# Changing an antibody Fv against an rRNA maturation factor

The target is an rRNA maturation factor from the Microgenomates group.

Target sequence: MIRILITRQARYPTDIRELRERVKTTLTKQGVGQAEVSVALVGERKMRELAQKYLGESSKYPVHEVLSFPSSGDIAFPDSGKLTQLGDIVICYPEARKIAIKRNRMMDDVIGELAQHATLHLLGIHHD

Starting Fv, numbered sequentially along each chain: VH: QITLKESGPTLVKPTQTLTLTCTVSGFSLTDYWIHWIRQPPGKALEWLGVIDDDDETDYNAAFMSRLTITKDNSKNQVVLTMNNMDPVDTATYYCARIDLFQPFMDYWGQGTLVTVSS VL: DIQMTQSPSSLSASVGDRVTITCKASQDIDVELAWYQQKPGKAPKLLIYDASFRYTGVPDRFSGSGYGTDFTFTISSLQPEDIATYFCQQYYKEPWTFGQGTKLEIK

Backbone model:
Amino acid sequence: MIRILITRQARYPTDIRELRERVKTTLTKQGVGQAEVSVALVGERKMRELAQKYLGESSKYPVHEVLSFPSSGDIAFPDSGKLTQLGDIVICYPEARKIAIKRNRMMDDVIGELAQHATLHLLGIHHD
Amino acid sequence: QITLKESGPTLVKPTQTLTLTCTVSGFSLTDYWIHWIRQPPGKALEWLGVIDDDDETDYNAAFMSRLTITKDNSKNQVVLTMNNMDPVDTATYYCARIDLFQPFMDYWGQGTLVTVSS
Amino acid sequence: DIQMTQSPSSLSASVGDRVTITCKASQDIDVELAWYQQKPGKAPKLLIYDASFRYTGVPDRFSGSGYGTDFTFTISSLQPEDIATYFCQQYYKEPWTFGQGTKLEIK
């Protein structure tokens, strides 16, 4: 069972079903059948704050379009098996918009690609 | 221990402005969003609005013209202001939280009943 | 706004009975639905999130299912302490909206 939690504000419109499916498909293609992943869509200010807080980056660094924060741990349910909490994905909506405009891409396609990349990163997989 | 507590007047006259304070403990307002919800007697819960971890707000359009949510992270307080109160606004008012990564309200305050009457 | 309609509005059952409550959304909300328990004079308590996942510490007699517009909440074996009103709530699209509630009583 794969659980994908998505948090976003109304000012960051997102196709939730497409995003959830993109992350789920990425996990299943890598042989993951039991996991929990969260995805948050945030603004530039929050992304800078997270990069400073968790990565030690100064305000001089360019704003990240996506970050992933791996975690380790199981989520136990009283009547079922355990879900592995893989970690959190954070997507900067304004940066994704810049990519979409520059490359003439649909916004949900860019968000999906960033989420896929971050999902692989949570698994320790790097694809250039 | 995680707590949220609503405080403010329990009786308000029609046309007056309501101000309620949600005081939180056990978590940081820089990591969590605070929602305001009310429940009129014998009726369904109504979502009023949210202030996020970045101080941005969204309001229910039905209340948007008279509703303001603000916060002070250093005081662990979120403030609801609702102008031009009417007897139909009589309800129990709640604050509740969600975190950036879990889009559901896991902790609620106890609620405070506000009666609007002459 | 997304309307959430619960059935039934009230229900009377015996200890040990299987209880089923349904919630219908006026449009597709994927799985972004929660179930709450509210006892008189108390705040709602979260039981189920994302249609089917039990929140921490929730007994396994409580379960949920559904996708899209049709959702079901089940108590597999009713206990005396389960007397409460139960609500569904969607968080797919603002404004967040709640079902009217189902008042559960013990015979």

The structures and binding effects described here all come from computed predictions, not from measurements.

1. Q: What's the predicted binding outcome of heavy W33L with light V31F? A: A reduction, so the starting design remains the incumbent. In CDR-H1, heavy Trp33 lies against target Thr7, Arg8 and Gln9, whereas the smaller leucine only grazes the last two. Light Phe31 gains packing against target Arg20, but light Asp30 and Tyr67 lose their bonds to target Arg17.

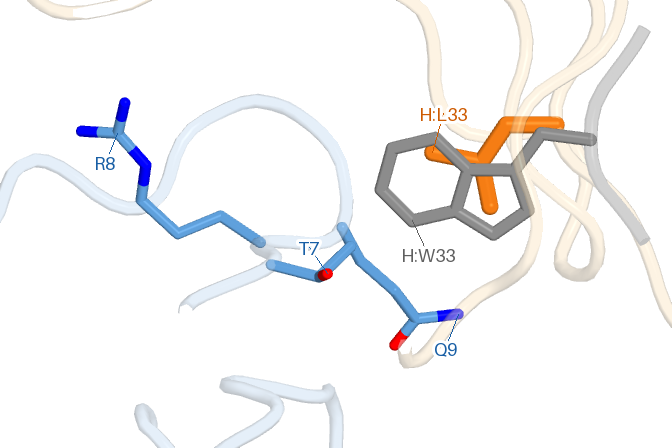
Heavy W33L beside target Thr7, Arg8 and Gln9, with the old side chain gray, the new one orange and target residues blue. Dashes in these pictures mark polar contacts in a single prediction; only those that persist from model to model count as bonds in the text.

2. Q: Does heavy D52K with light D30E make a better predicted binder? A: No, a far worse one, and both changes are dropped. In CDR-H2, heavy Asp52 hydrogen-bonds to target Gln9 and pairs with Arg11, while light Asp30 pairs with target Arg17 and Arg20. Lysine may repel target Arg11, but the variant cannot be placed reliably, so its contacts are unknown.

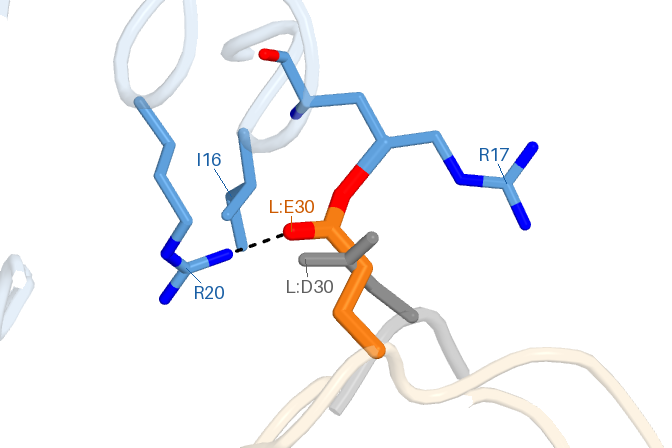
Light D30E with target Ile16, Arg17 and Arg20.

3. Q: What would you expect heavy D31G/Q102R to do to binding, if anything? A: Probably strengthen it, and this design becomes the incumbent. In CDR-H3, heavy Gln102 only brushes the target, whereas arginine forms a salt bridge with target Glu36. That gain may outweigh the losses, which include the bridges from heavy Asp31 to target Lys53 and from heavy Asp54 to target Arg45.

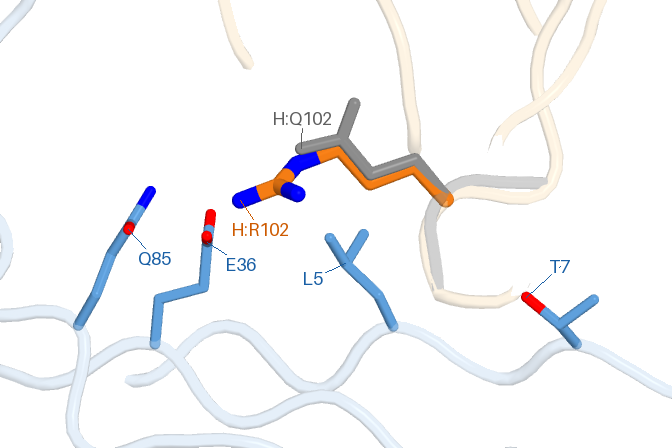
Heavy Q102R with target Leu5, Thr7, Glu36 and Gln85.

4. Q: What's the modelled outcome of heavy L100H with light E32L? A: Reduced binding, so the incumbent stays. Heavy His100 keeps the backbone hydrogen bond to target Thr7 but shifts its packing from Ala40 to Val42 and Lys46. In CDR-L1, light Leu32 still touches target Ile16 but cannot make glutamate's salt bridges to Arg8 and Arg20, a plausible cost.

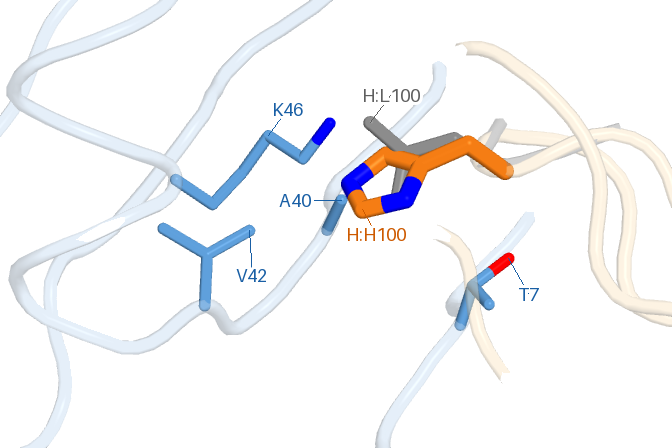
Heavy L100H with target Thr7, Ala40, Val42 and Lys46.

5. Q: Does light F53D/Y91F improve predicted binding? A: No, it weakens it, and neither change is kept. In CDR-L2, light Phe53 covers target Met1, Arg3 and Leu83. Aspartate gains a salt bridge to target Arg3 but leaves the hydrophobic pair, and light Tyr49 loses its hold on that arginine, apparently a poor trade. Either ring at light 91 only skims target Arg8.

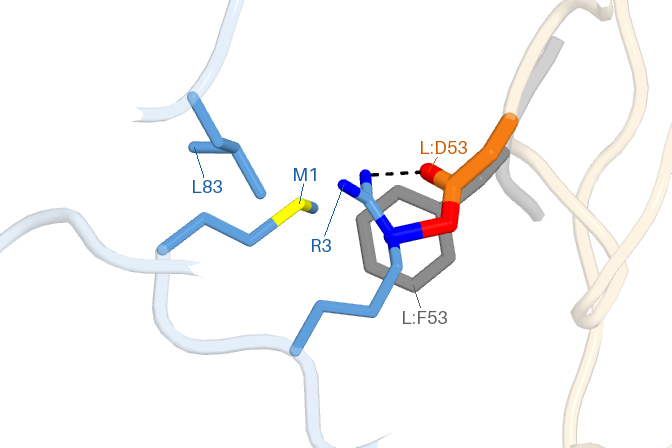
Light F53D with target Met1, Arg3 and Leu83.

6. Q: How would you expect heavy W33Y with light D30Y to affect binding? A: They probably weaken it, so the incumbent stands. The smaller ring of heavy Tyr33 retains target Gln9 but not Thr7 or Arg8. Light Tyr30 trades salt bridges for packing along the target helix at Ile16, Arg17 and Arg20, and light Glu32 loses its bridge to target Arg8. Either change could be responsible.

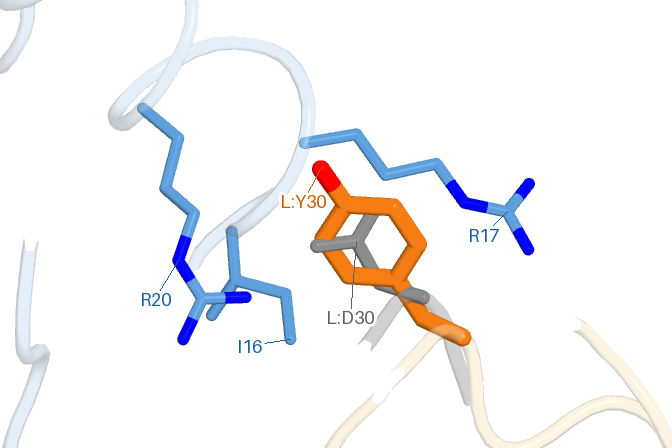
Light D30Y with target Ile16, Arg17 and Arg20.

7. Q: What's the computed binding outcome of heavy D54E/I98L? A: An improvement, and both changes carry forward. Heavy Asp54 sits near the like charge of target Glu49. The longer glutamate avoids this, forms a salt bridge with target Arg11 and hydrogen-bonds to the backbone of Gly43 and Lys46. Heavy Leu98 hardly reaches target Thr7, so glutamate seems the likelier contributor.

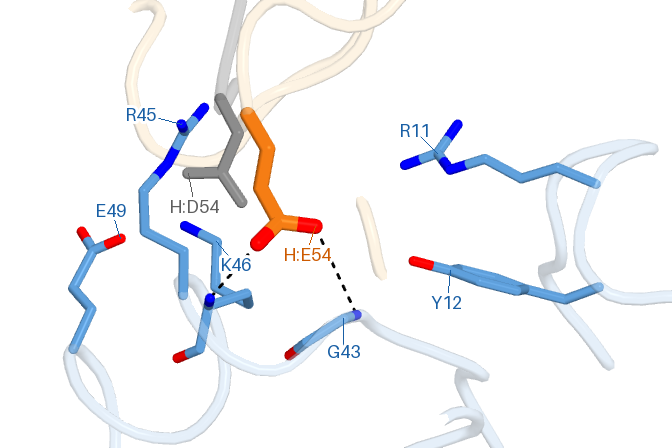
Heavy D54E with target Arg11, Gly43, Arg45, Lys46 and Glu49.

8. Q: Does heavy E54D with light V31W make a better predicted binder? A: No, a worse one, which is set aside. Shortening heavy 54 forfeits the bridge to target Arg11 and returns the acid to the vicinity of target Glu49. Light Trp31 rests on target Arg20, which valine scarcely reaches, but this apparently does not compensate.

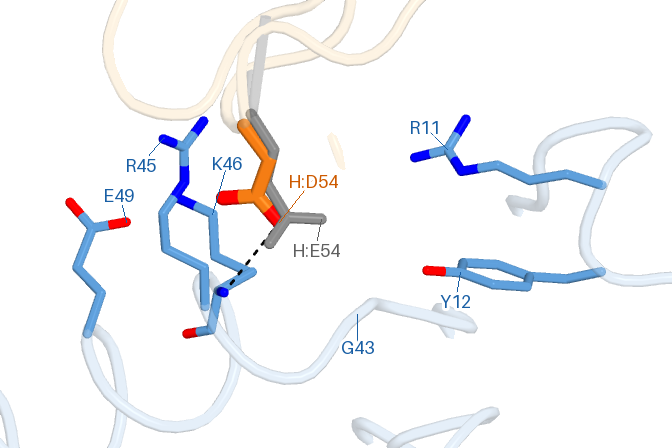
Heavy E54D with target Arg11, Gly43, Arg45, Lys46 and Glu49.

9. Q: What would you expect heavy W33N/E56D to do to binding? A: Probably weaken it greatly, so neither change stays. Heavy Asp56 adds a salt bridge to target Arg11. However, heavy Asn33 replaces tryptophan's broad contact across target Thr7, Arg8 and Gln9 with a faint touch on Gln9, and heavy Asp52 loses its hydrogen bond there. The lost packing likely dominates.

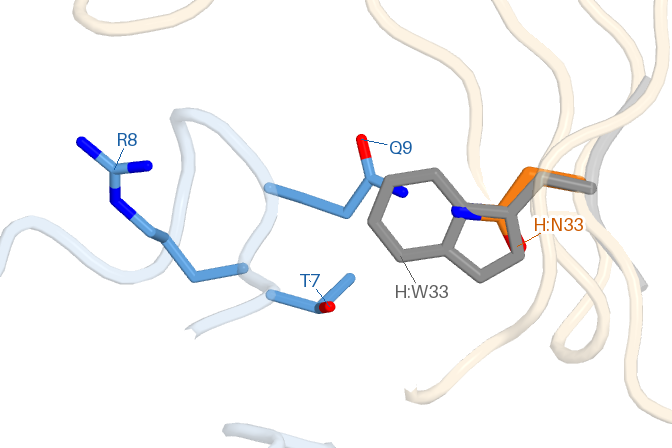
Heavy W33N with target Thr7, Arg8 and Gln9.

10. Q: What's the predicted binding outcome of heavy W33E with light Y91G? A: A large reduction, leaving the incumbent in place. Heavy Glu33 hydrogen-bonds to target Gln9, seemingly a poor substitute for a wide ring. In CDR-L3, light Gly91 gives up a marginal contact with target Arg8, and light Glu32 also loses its bridge to that arginine.

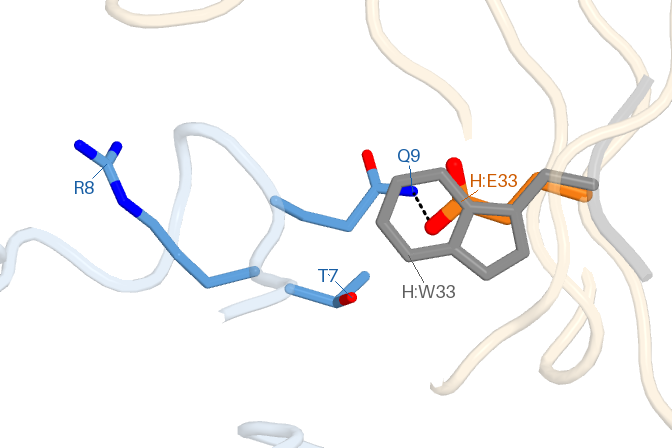
Heavy W33E with target Thr7, Arg8 and Gln9.

11. Q: Does heavy W33Y/E54D improve modelled binding? A: No, it makes it far worse, and the pair is discarded. Heavy Tyr33 reaches target Thr7 and Gln9 but no longer lies against Arg8, while heavy Asp54 loses the bonds to target Arg11 and Gly43. Both changes preserve chemical class, which suggests that size and reach matter here.

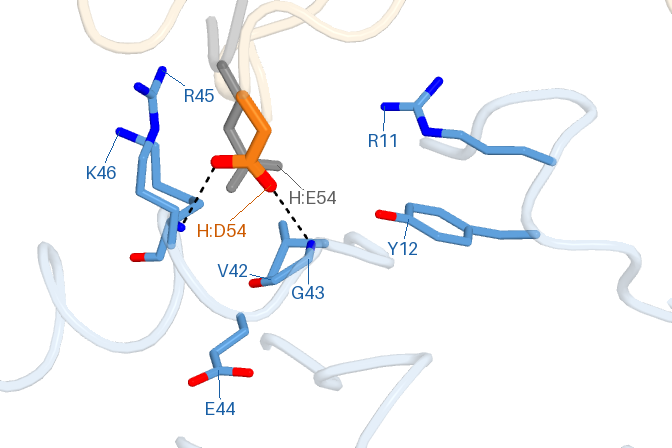
Heavy E54D with target Arg11, Gly43, Arg45 and Lys46.

12. Q: How would you expect light D30Y/V31W to affect binding? A: It probably strengthens it, giving a new incumbent. Both CDR-L1 rings settle against target Ile16 and Arg17, and the tryptophan also covers Arg20. Aromatic rings can pack well against arginine, which may repay the salt bridges lost on this helix. In hindsight, the heavy changes look like the liabilities in rounds 6 and 8, though these rings may also need each other.

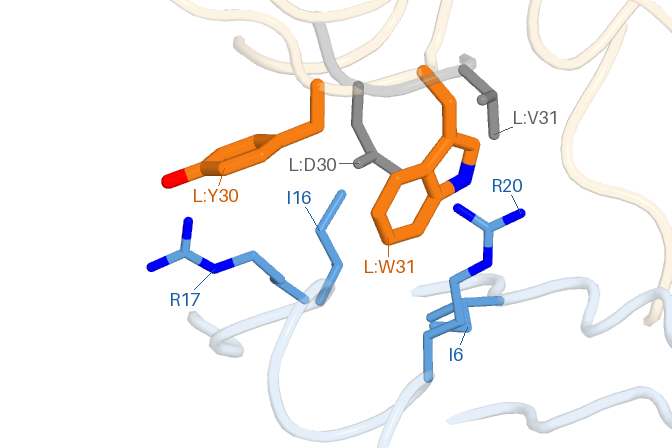
Light D30Y/V31W with target Ile6, Ile16, Arg17 and Arg20.

13. Q: What's the computed binding outcome of heavy F101L with light Y92F? A: No meaningful shift, so the incumbent stays. Heavy Phe101 spans target strand residues Ser38, Ala40, Asp88 and Val90, while leucine keeps only Asp88. A new backbone hydrogen bond from heavy Arg102 to target Thr7 may offset this. Light Phe92 needs no hydroxyl to retain the backbone bond to target Arg8 and the contact with Ile16.

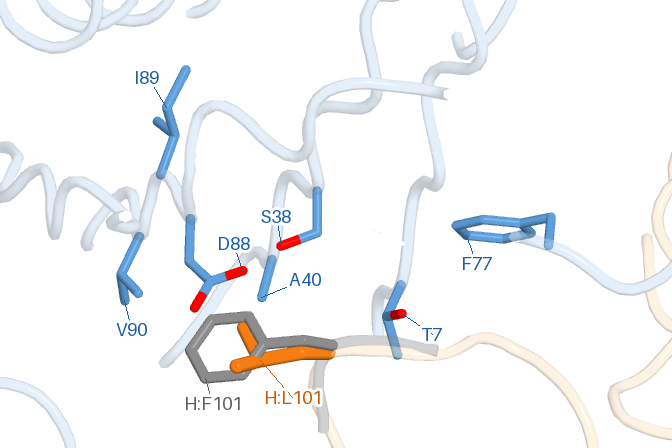
Heavy F101L with target Ser38, Ala40, Asp88 and Val90.

14. Q: Does light F53Y/E94R make a better predicted binder? A: No, it's about the same, and is not adopted. Light Tyr53 stays against target Arg3 but leaves Met1. In CDR-L3, light Arg94 exchanges packing against target Ala10 for a hydrogen bond to Gln9. The charge reversal may be tolerated because the glutamate has no salt bridge to lose.

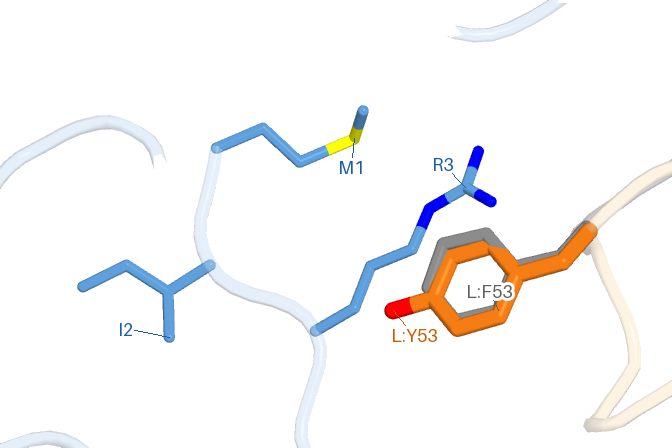
Light F53Y with target Met1, Ile2 and Arg3.

15. Q: What would you expect heavy R102Y with light W31Q to do to binding? A: Probably weaken it sharply, so both are dropped. Heavy Tyr102 gains hydrogen bonds to target Thr7 and Gln85 but sacrifices the salt bridge to Glu36. Light Gln31 retains target Arg20 while releasing Ile16 and Arg17. Both losses could matter, and this round cannot separate them.

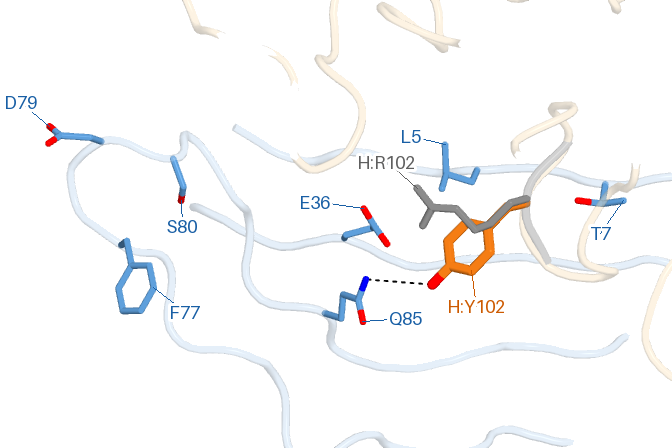
Heavy R102Y with target Leu5, Thr7, Glu36 and Gln85.

16. Q: What's the modelled binding outcome of heavy D53E/L100Q? A: No real shift, and the incumbent remains. Heavy Glu53 swaps a salt bridge to target Lys46 for a hydrogen bond to Gln9. Heavy Gln100 keeps the backbone bond to target Thr7 and replaces leucine's packing against Ala40, Val42 and Lys46 with a hydrogen bond to that lysine. Gains and losses seem to cancel.

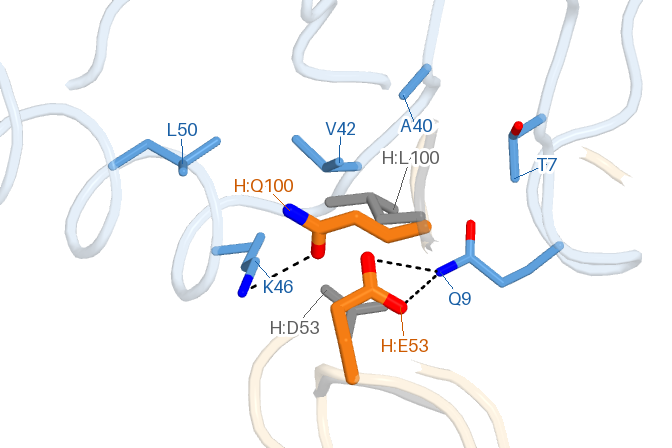
Heavy D53E/L100Q with target Thr7, Gln9, Ala40, Val42 and Lys46.

17. Q: Does light Y55H/T56N improve predicted binding? A: No, it's essentially unchanged, so neither change is kept. These CDR-L2 positions make no lasting contact with the target before or after, which probably explains the indifference.

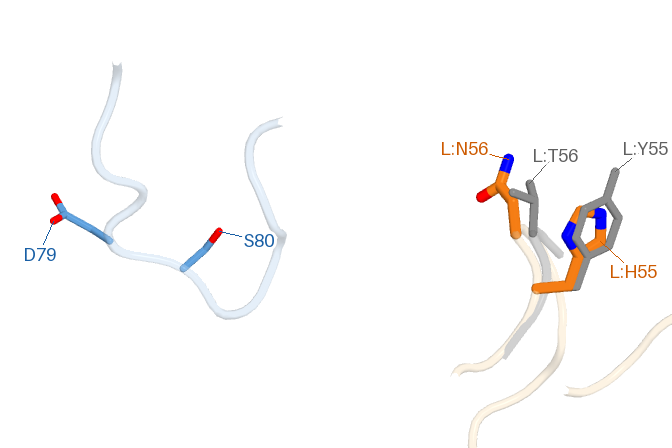
Light Y55H/T56N with target Asp79 and Ser80.

The best design overall comes from round 12 and carries heavy D31G/D54E/I98L/Q102R and light D30Y/V31W. It is predicted to bind far better than the start, with a confidently modelled interface.

Final Fv: VH: QITLKESGPTLVKPTQTLTLTCTVSGFSLTGYWIHWIRQPPGKALEWLGVIDDEDETDYNAAFMSRLTITKDNSKNQVVLTMNNMDPVDTATYYCARLDLFRPFMDYWGQGTLVTVSS VL: DIQMTQSPSSLSASVGDRVTITCKASQDIYWELAWYQQKPGKAPKLLIYDASFRYTGVPDRFSGSGYGTDFTFTISSLQPEDIATYFCQQYYKEPWTFGQGTKLEIK

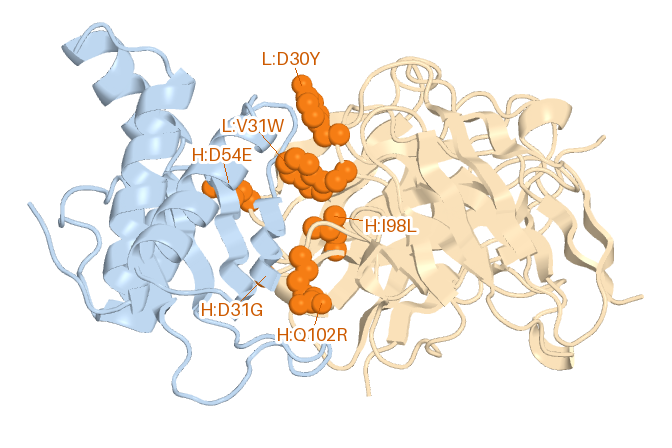
The final complex, with the target pale blue, the binder pale orange and side chains that differ from the start as orange spheres.

On the heavy chain, the predictions favor tryptophan at 33, lying across target Thr7, Arg8 and Gln9. Every design that replaces it fares worse, although each carries a second change. They also favor an acidic CDR-H2 facing target Arg11, Arg45 and Lys46, with aspartate at heavy 52 and the longer glutamate at 54, and arginine at heavy 102 to meet target Glu36.

On the light chain, they favor paired aromatics at 30 and 31 against the target helix, glutamate at 32 for target Arg8, and a ring at 53 over target Arg3. Heavy 53, 100 and 101 and light 92 and 94 touch the target but tolerate the paired changes of rounds 13, 14 and 16.

The predictions argue against shrinking heavy 33 or 54, putting a positive charge at heavy 52, or removing heavy Arg102 and light Trp31 together. Although this target surface is rich in arginine, designs that replace a well-packed ring with an acid are predicted to bind it less well.